# Recognizing a mixed surface on a DUF3168 domain-containing protein

Pairing charges while covering nonpolar groups is difficult when the two lie side by side. This site on a DUF3168 domain-containing protein poses that problem, with hydrophobic and charged side chains mingled across strands, loops and a short helical stretch. All structures and binding outcomes here are computed predictions, not experimental measurements.

Target sequence: MSIRESIANNLVDTLQAVITPVNIKYVTREPFDFAKLSSAQFPAILVRSAGEDREDSSIGGSITQRMATINYDLICYVKGSVIDTARNNIIAAIEDGLDVDRSRGGFALDTQITQVEIDEGSIDPVGGVIITVRVLYQYNRGAT

Starting binder, a 79-residue minibinder: SIIERIREIARRADEVAESEDAEGVYRYLLDAVEEIERLEEEADLTEEVRYAFRAAKNELYKLLFKAGREMRRQRRRRQ

Each mutant is compared with the reference, the best design so far. Every mutation lies in the binder's third helix.

## 1. Positions 58 and 59

The binder's N58 hydrogen-bonds to the target's F32 backbone and Y77 and rests against L46, while E59 forms a salt bridge with target R48. Introduced together, N to I at position 58 and E to W at position 59 produce a predicted loss in binding. No reliable pose emerges. Both mutations remove polar pairings, and their effects cannot be separated.

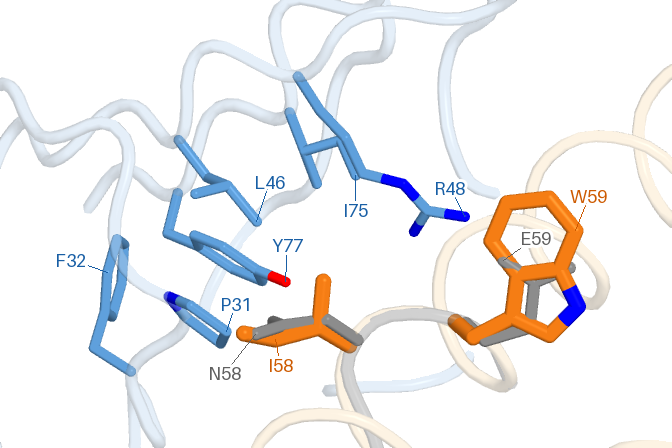
Mutations at 58 and 59, overlaid on the earlier pose near target F32, L46, R48 and Y77, with old side chains gray, new ones orange and target residues blue. Dashes in these pictures mark polar contacts in a single prediction; the text follows the consensus of the predictions, so the two can differ.

## 2. Position 64

The mutation is L to F at position 64, where leucine touches target S122. The computed verdict is destabilizing for binding. The placement becomes uncertain, perhaps because a rigid ring fits poorly against this loop.

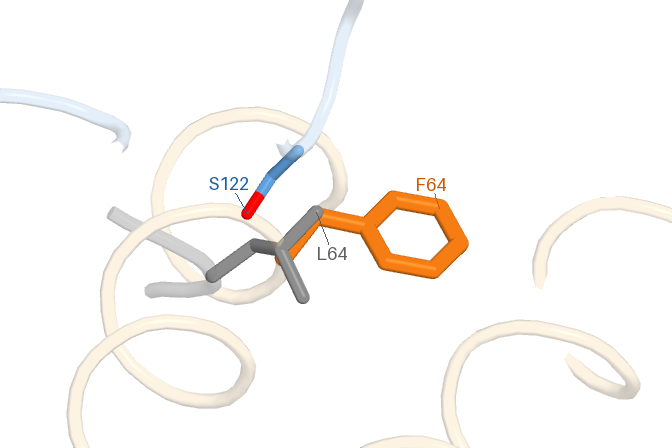
L to F at position 64, beside target S122.

## 3. Position 61

The binder's Y61 lies against target F34 and I123. With Y to W at position 61, predicted binding holds. Tryptophan keeps F34 and trades I123 for D33 and Y77, apparently an even exchange. The reference retains tyrosine.

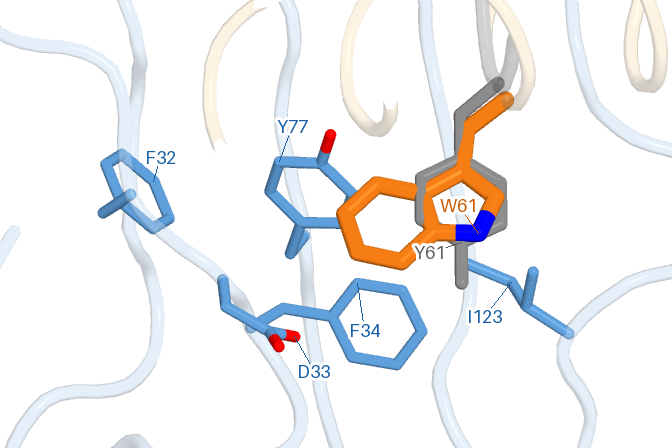
Y to W at position 61, among target D33, F34, Y77 and I123.

## 4. Position 61

Consider Y to F at position 61, which keeps the ring touching target F34 and I123 but removes its hydroxyl. It hurts predicted binding, and the pose becomes unreliable. Tyrosine and tryptophan both carry a polar group on an aromatic ring, which may matter, although the contacts show no hydrogen bond to explain it.

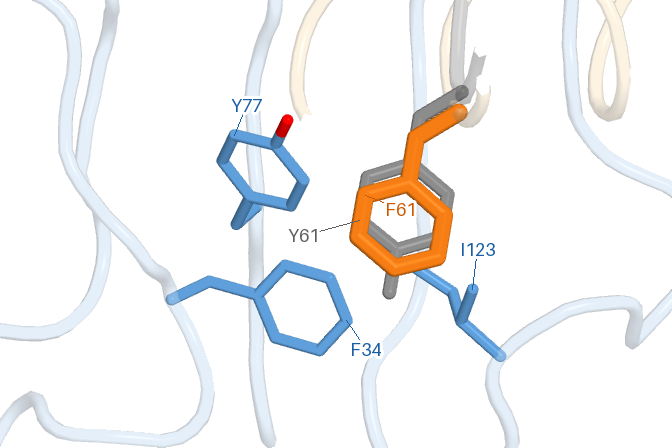
Y to F at position 61, near target F34, Y77 and I123.

## 5. Position 51

The binder's Y51 covers target P31. Introducing Y to E at position 51 produces a computed loss in binding. No dependable pose results. Aromatic faces pack well against proline, and a carboxylate is probably a poor substitute.

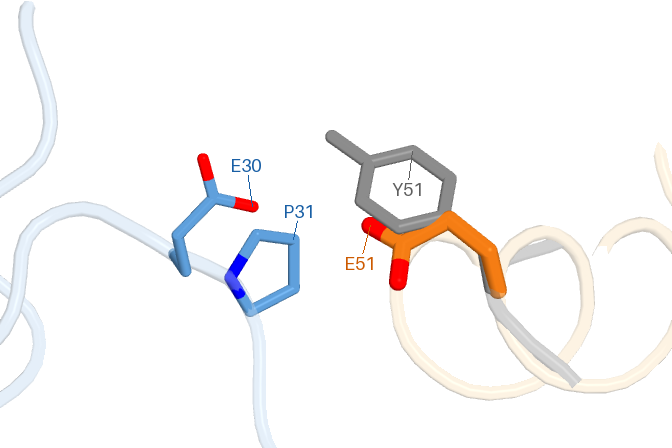
Y to E at position 51, overlaid on the earlier pose near target E30 and P31.

## 6. Position 65

The mutation is F to Q at position 65, whose ring contacts target D119, I123, G128 and I130. It is predicted to destabilize binding. The binder finds no convincing placement, plausibly because an amide is costly to bury in this largely nonpolar patch.

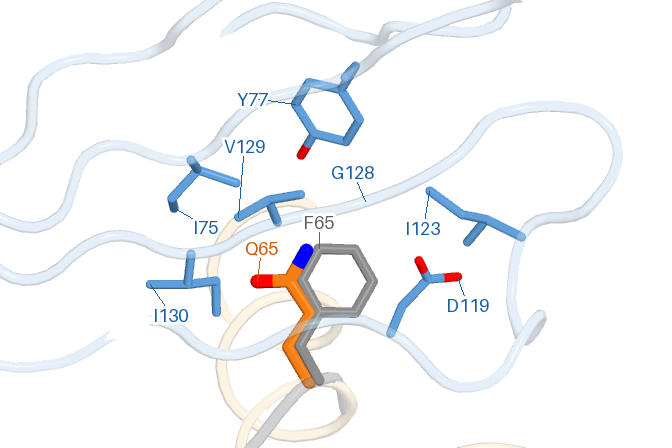
F to Q at position 65, overlaid on the earlier pose near target D119, I123, G128 and I130.

## 7. Position 54

The binder's R54 lies along target P31 and F32 and hydrogen-bonds to the P31 backbone. With R to M at position 54, modelled binding worsens and the pose is left in doubt. Methionine offers a flexible chain but no hydrogen-bond donor, which may account for the loss.

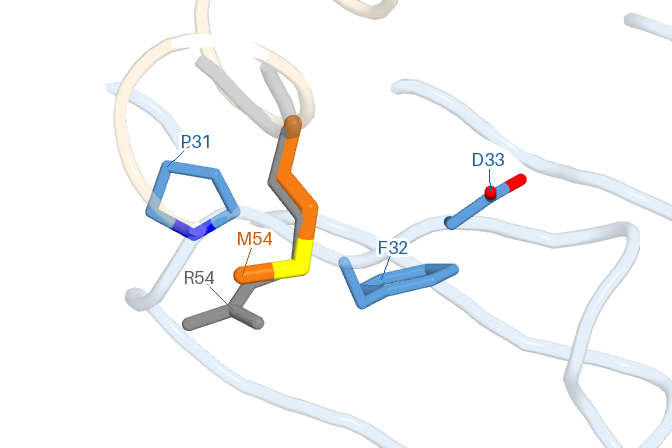
R to M at position 54, beside target P31, F32 and D33.

## 8. Position 61

Take Y to R at position 61, replacing the ring that meets target F34 and I123. It hurts predicted binding, with no trustworthy pose. Those hydrophobic neighbors probably need an aromatic surface, so a polar group alone is not enough.

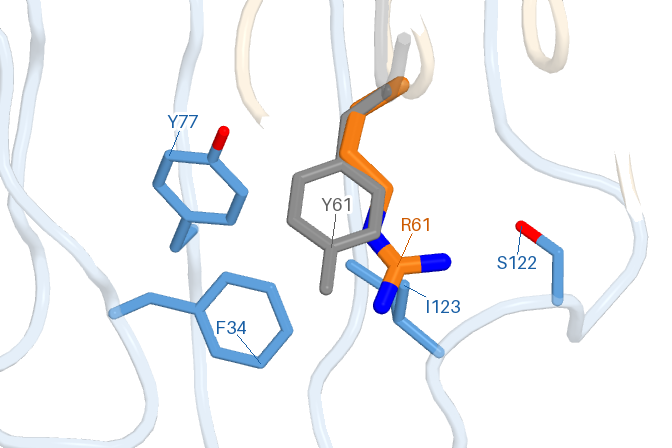
Y to R at position 61, near target F34, Y77 and I123.

## 9. Positions 62 and 69

The binder's K62 pairs with target D73 and touches I130, but sits near the like charge of R48. Binder R69 contacts target E117 and hydrogen-bonds to the V116 backbone. Introduced together, K to Y at position 62 and R to Q at position 69 produce a large predicted gain in binding. This mutant becomes the reference.

Y62 packs against R48 and I130 and hydrogen-bonds to D73, while Q69 stays against E117 without the backbone bond. Elsewhere, binder F65 reaches target E117 and I118, and binder N58 leaves L46 and Y77 for P31, which binder R54 stops packing against. Replacing repulsion with packing at R48 is a plausible cause, but neither mutation is tested alone.

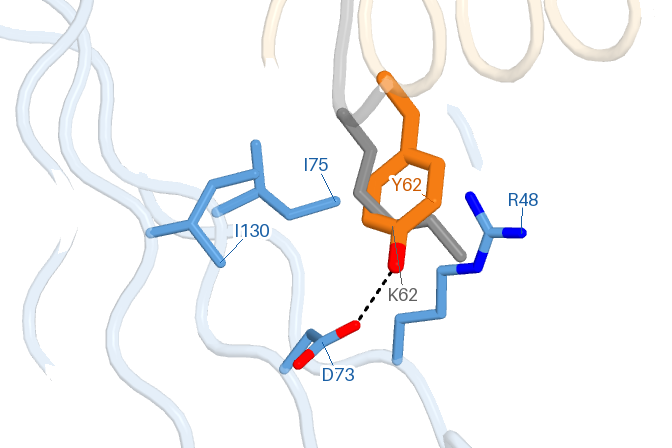
K to Y at position 62, among target R48, D73, I75 and I130.

## 10. Position 55

The mutation is A to L at position 55, where alanine only grazes target P31. The computed verdict is neutral. Leucine and binder R54 now pack against P31 while binder Y51 loses it, so contact seems merely redistributed. Alanine stays.

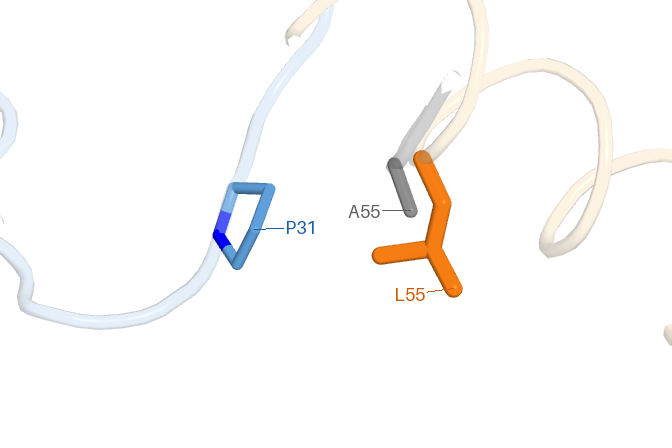
A to L at position 55, beside target P31.

## 11. Position 65

The binder's F65 now spans target E117 to D119 and G128 to I130. With F to A at position 65, predicted binding worsens sharply. No pose is credible, probably because a methyl group leaves the patch uncovered.

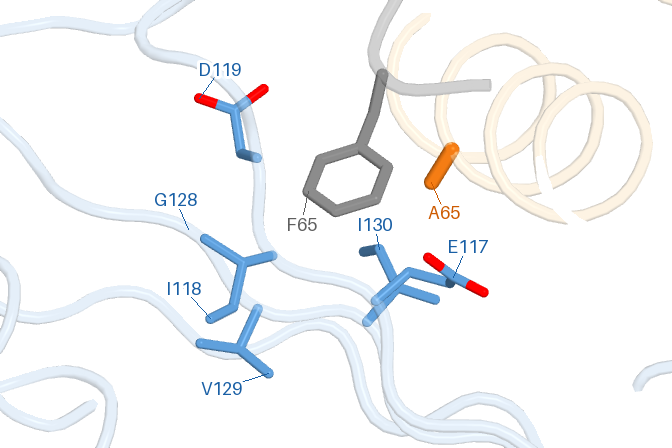
F to A at position 65, facing target E117 to D119 and G128 to I130.

## 12. Position 59

Consider E to Y at position 59, replacing the salt-bridge partner of target R48. It hurts predicted binding badly. Tyrosine scarcely reaches R48, and binder Y62 loses its contacts with R48 and D73. New contacts from binder R54 and N58 do not compensate. The charge pair may help organize the surrounding interface.

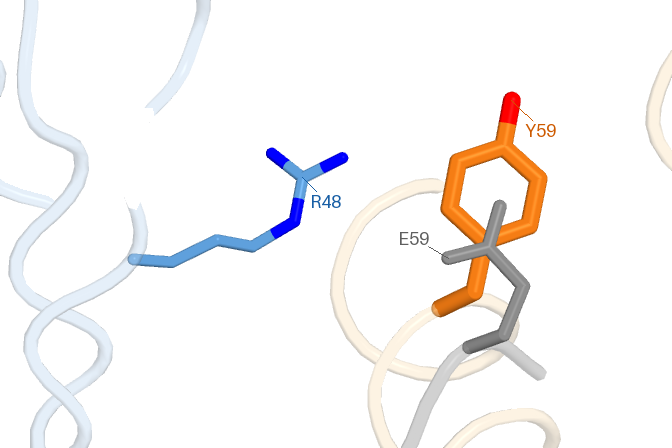
E to Y at position 59, beside target R48.

## 13. Positions 55 and 65

The binder's A55 skims target P31, while F65 covers the patch around G128 and I130. Introducing A to F at position 55 with F to N at position 65 produces a large computed loss in binding. No reliable pose remains. The polar asparagine is suspect, given the glutamine result, but the added ring may contribute.

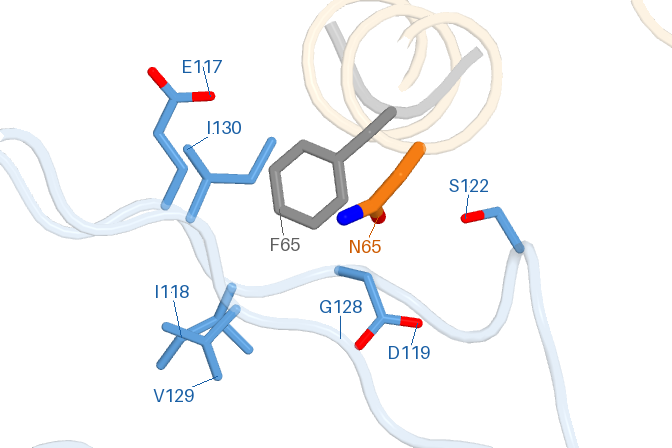
F to N at position 65, near target D119, G128 and I130.

## 14. Position 65

The mutation is F to W at position 65, against the target strands bearing I118 and I130. It is predicted to be strongly destabilizing. The placement is uncertain, suggesting that the larger ring exceeds the available space.

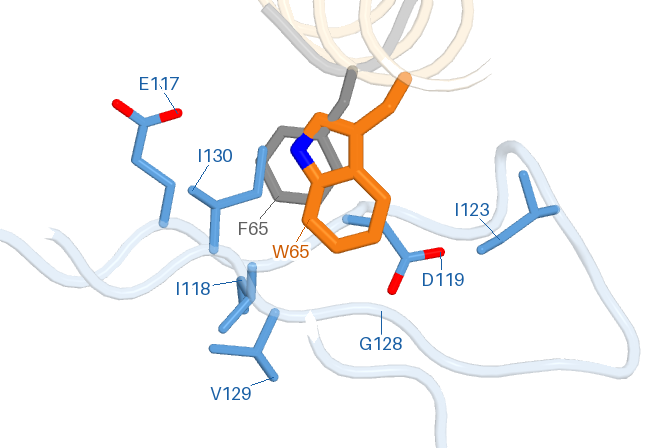
F to W at position 65, near target I118, D119, G128 and I130.

## 15. Positions 55 and 65

A to W at position 55, at the edge of target P31, accompanies F to E at position 65, over G128 and I130. Modelled binding worsens greatly, with no settled pose. Burying a carboxylate near target E117 and D119 is likely unfavorable, though tryptophan's share is unknown.

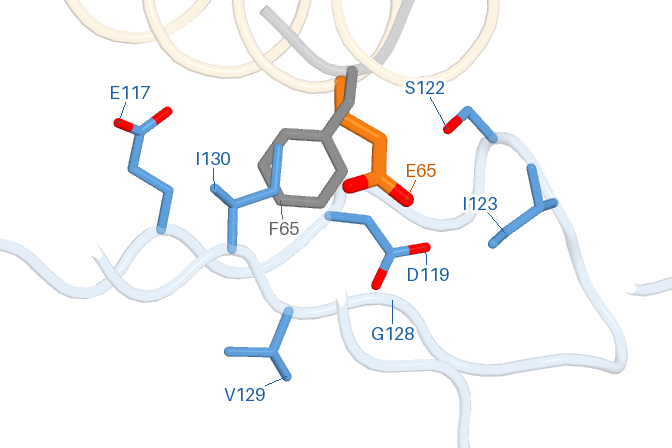
F to E at position 65, near target E117, D119 and I130.

## 16. Position 65

Take F to I at position 65, where the ring stretches from target E117 across to I130. It helps predicted binding, and the mutant becomes the reference. Isoleucine contacts a smaller area, at D119, G128 and I130, while binder K66 gains I130 and binder R54 regains P31. A compact hydrophobe may cover the patch while letting its neighbors settle closer.

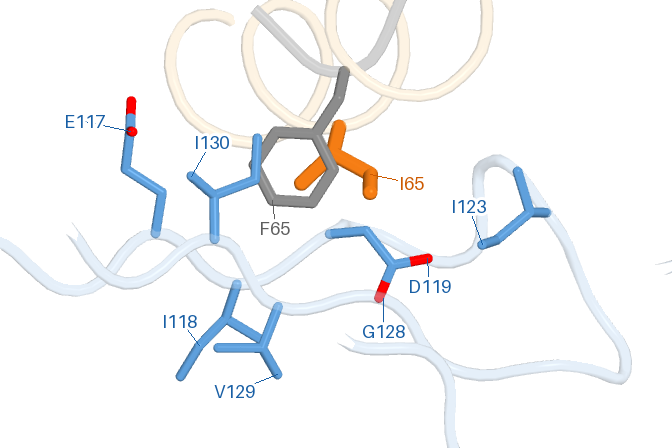
F to I at position 65, near target D119, G128 and I130.

## 17. Position 72

The binder's R72 lies against target E120 and forms a salt bridge with it. Introducing R to F at position 72 produces a predicted gain in binding, and the mutation is kept. Phenylalanine still packs against E120, and binder L64 gains target I123. An exposed salt bridge may be worth less than this packing, though the contacts do not settle the cause.

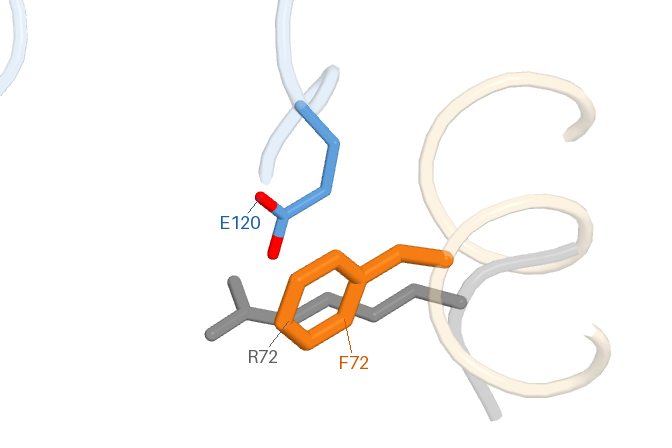
R to F at position 72, beside target E120.

## What the target wants

The best design carries Y62, I65, Q69 and F72. It is predicted to bind far better than the start, with a confidently modelled interface.

Final sequence: SIIERIREIARRADEVAESEDAEGVYRYLLDAVEEIERLEEEADLTEEVRYAFRAAKNELYYLLIKAGQEMFRQRRRRQ

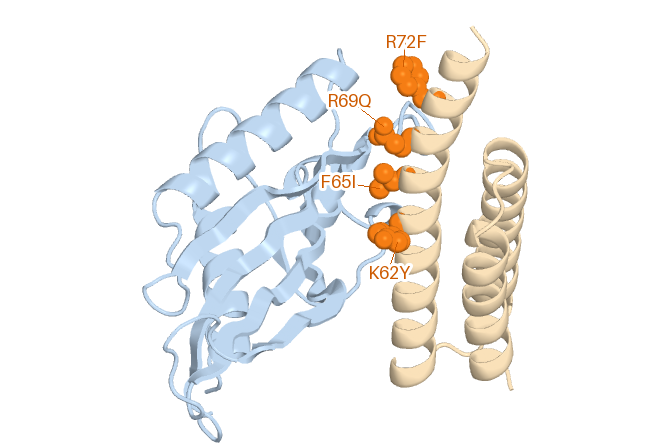
The final complex, with the target pale blue, the binder pale orange and the mutated side chains as orange spheres.

The predictions favor a medium-sized hydrophobe at binder position 65, over target I123, G128 and I130. Isoleucine does best, and tiny, polar or oversized replacements fare poorly. Target R48 is well served by the charge of binder E59 and the ring of Y62, the latter tested only alongside Q69, which meets target E117 and the I118 backbone.

Around target P31 to F34, the predictions favor binder Y51, R54 and either tyrosine or tryptophan at 61. Leucine at 64 and phenylalanine at 72 suit the target loop from E120 to I123. They argue against removing the acid at 59, placing phenylalanine at 61 or 64, or putting an acid at 51, and they show no benefit from enlarging 55.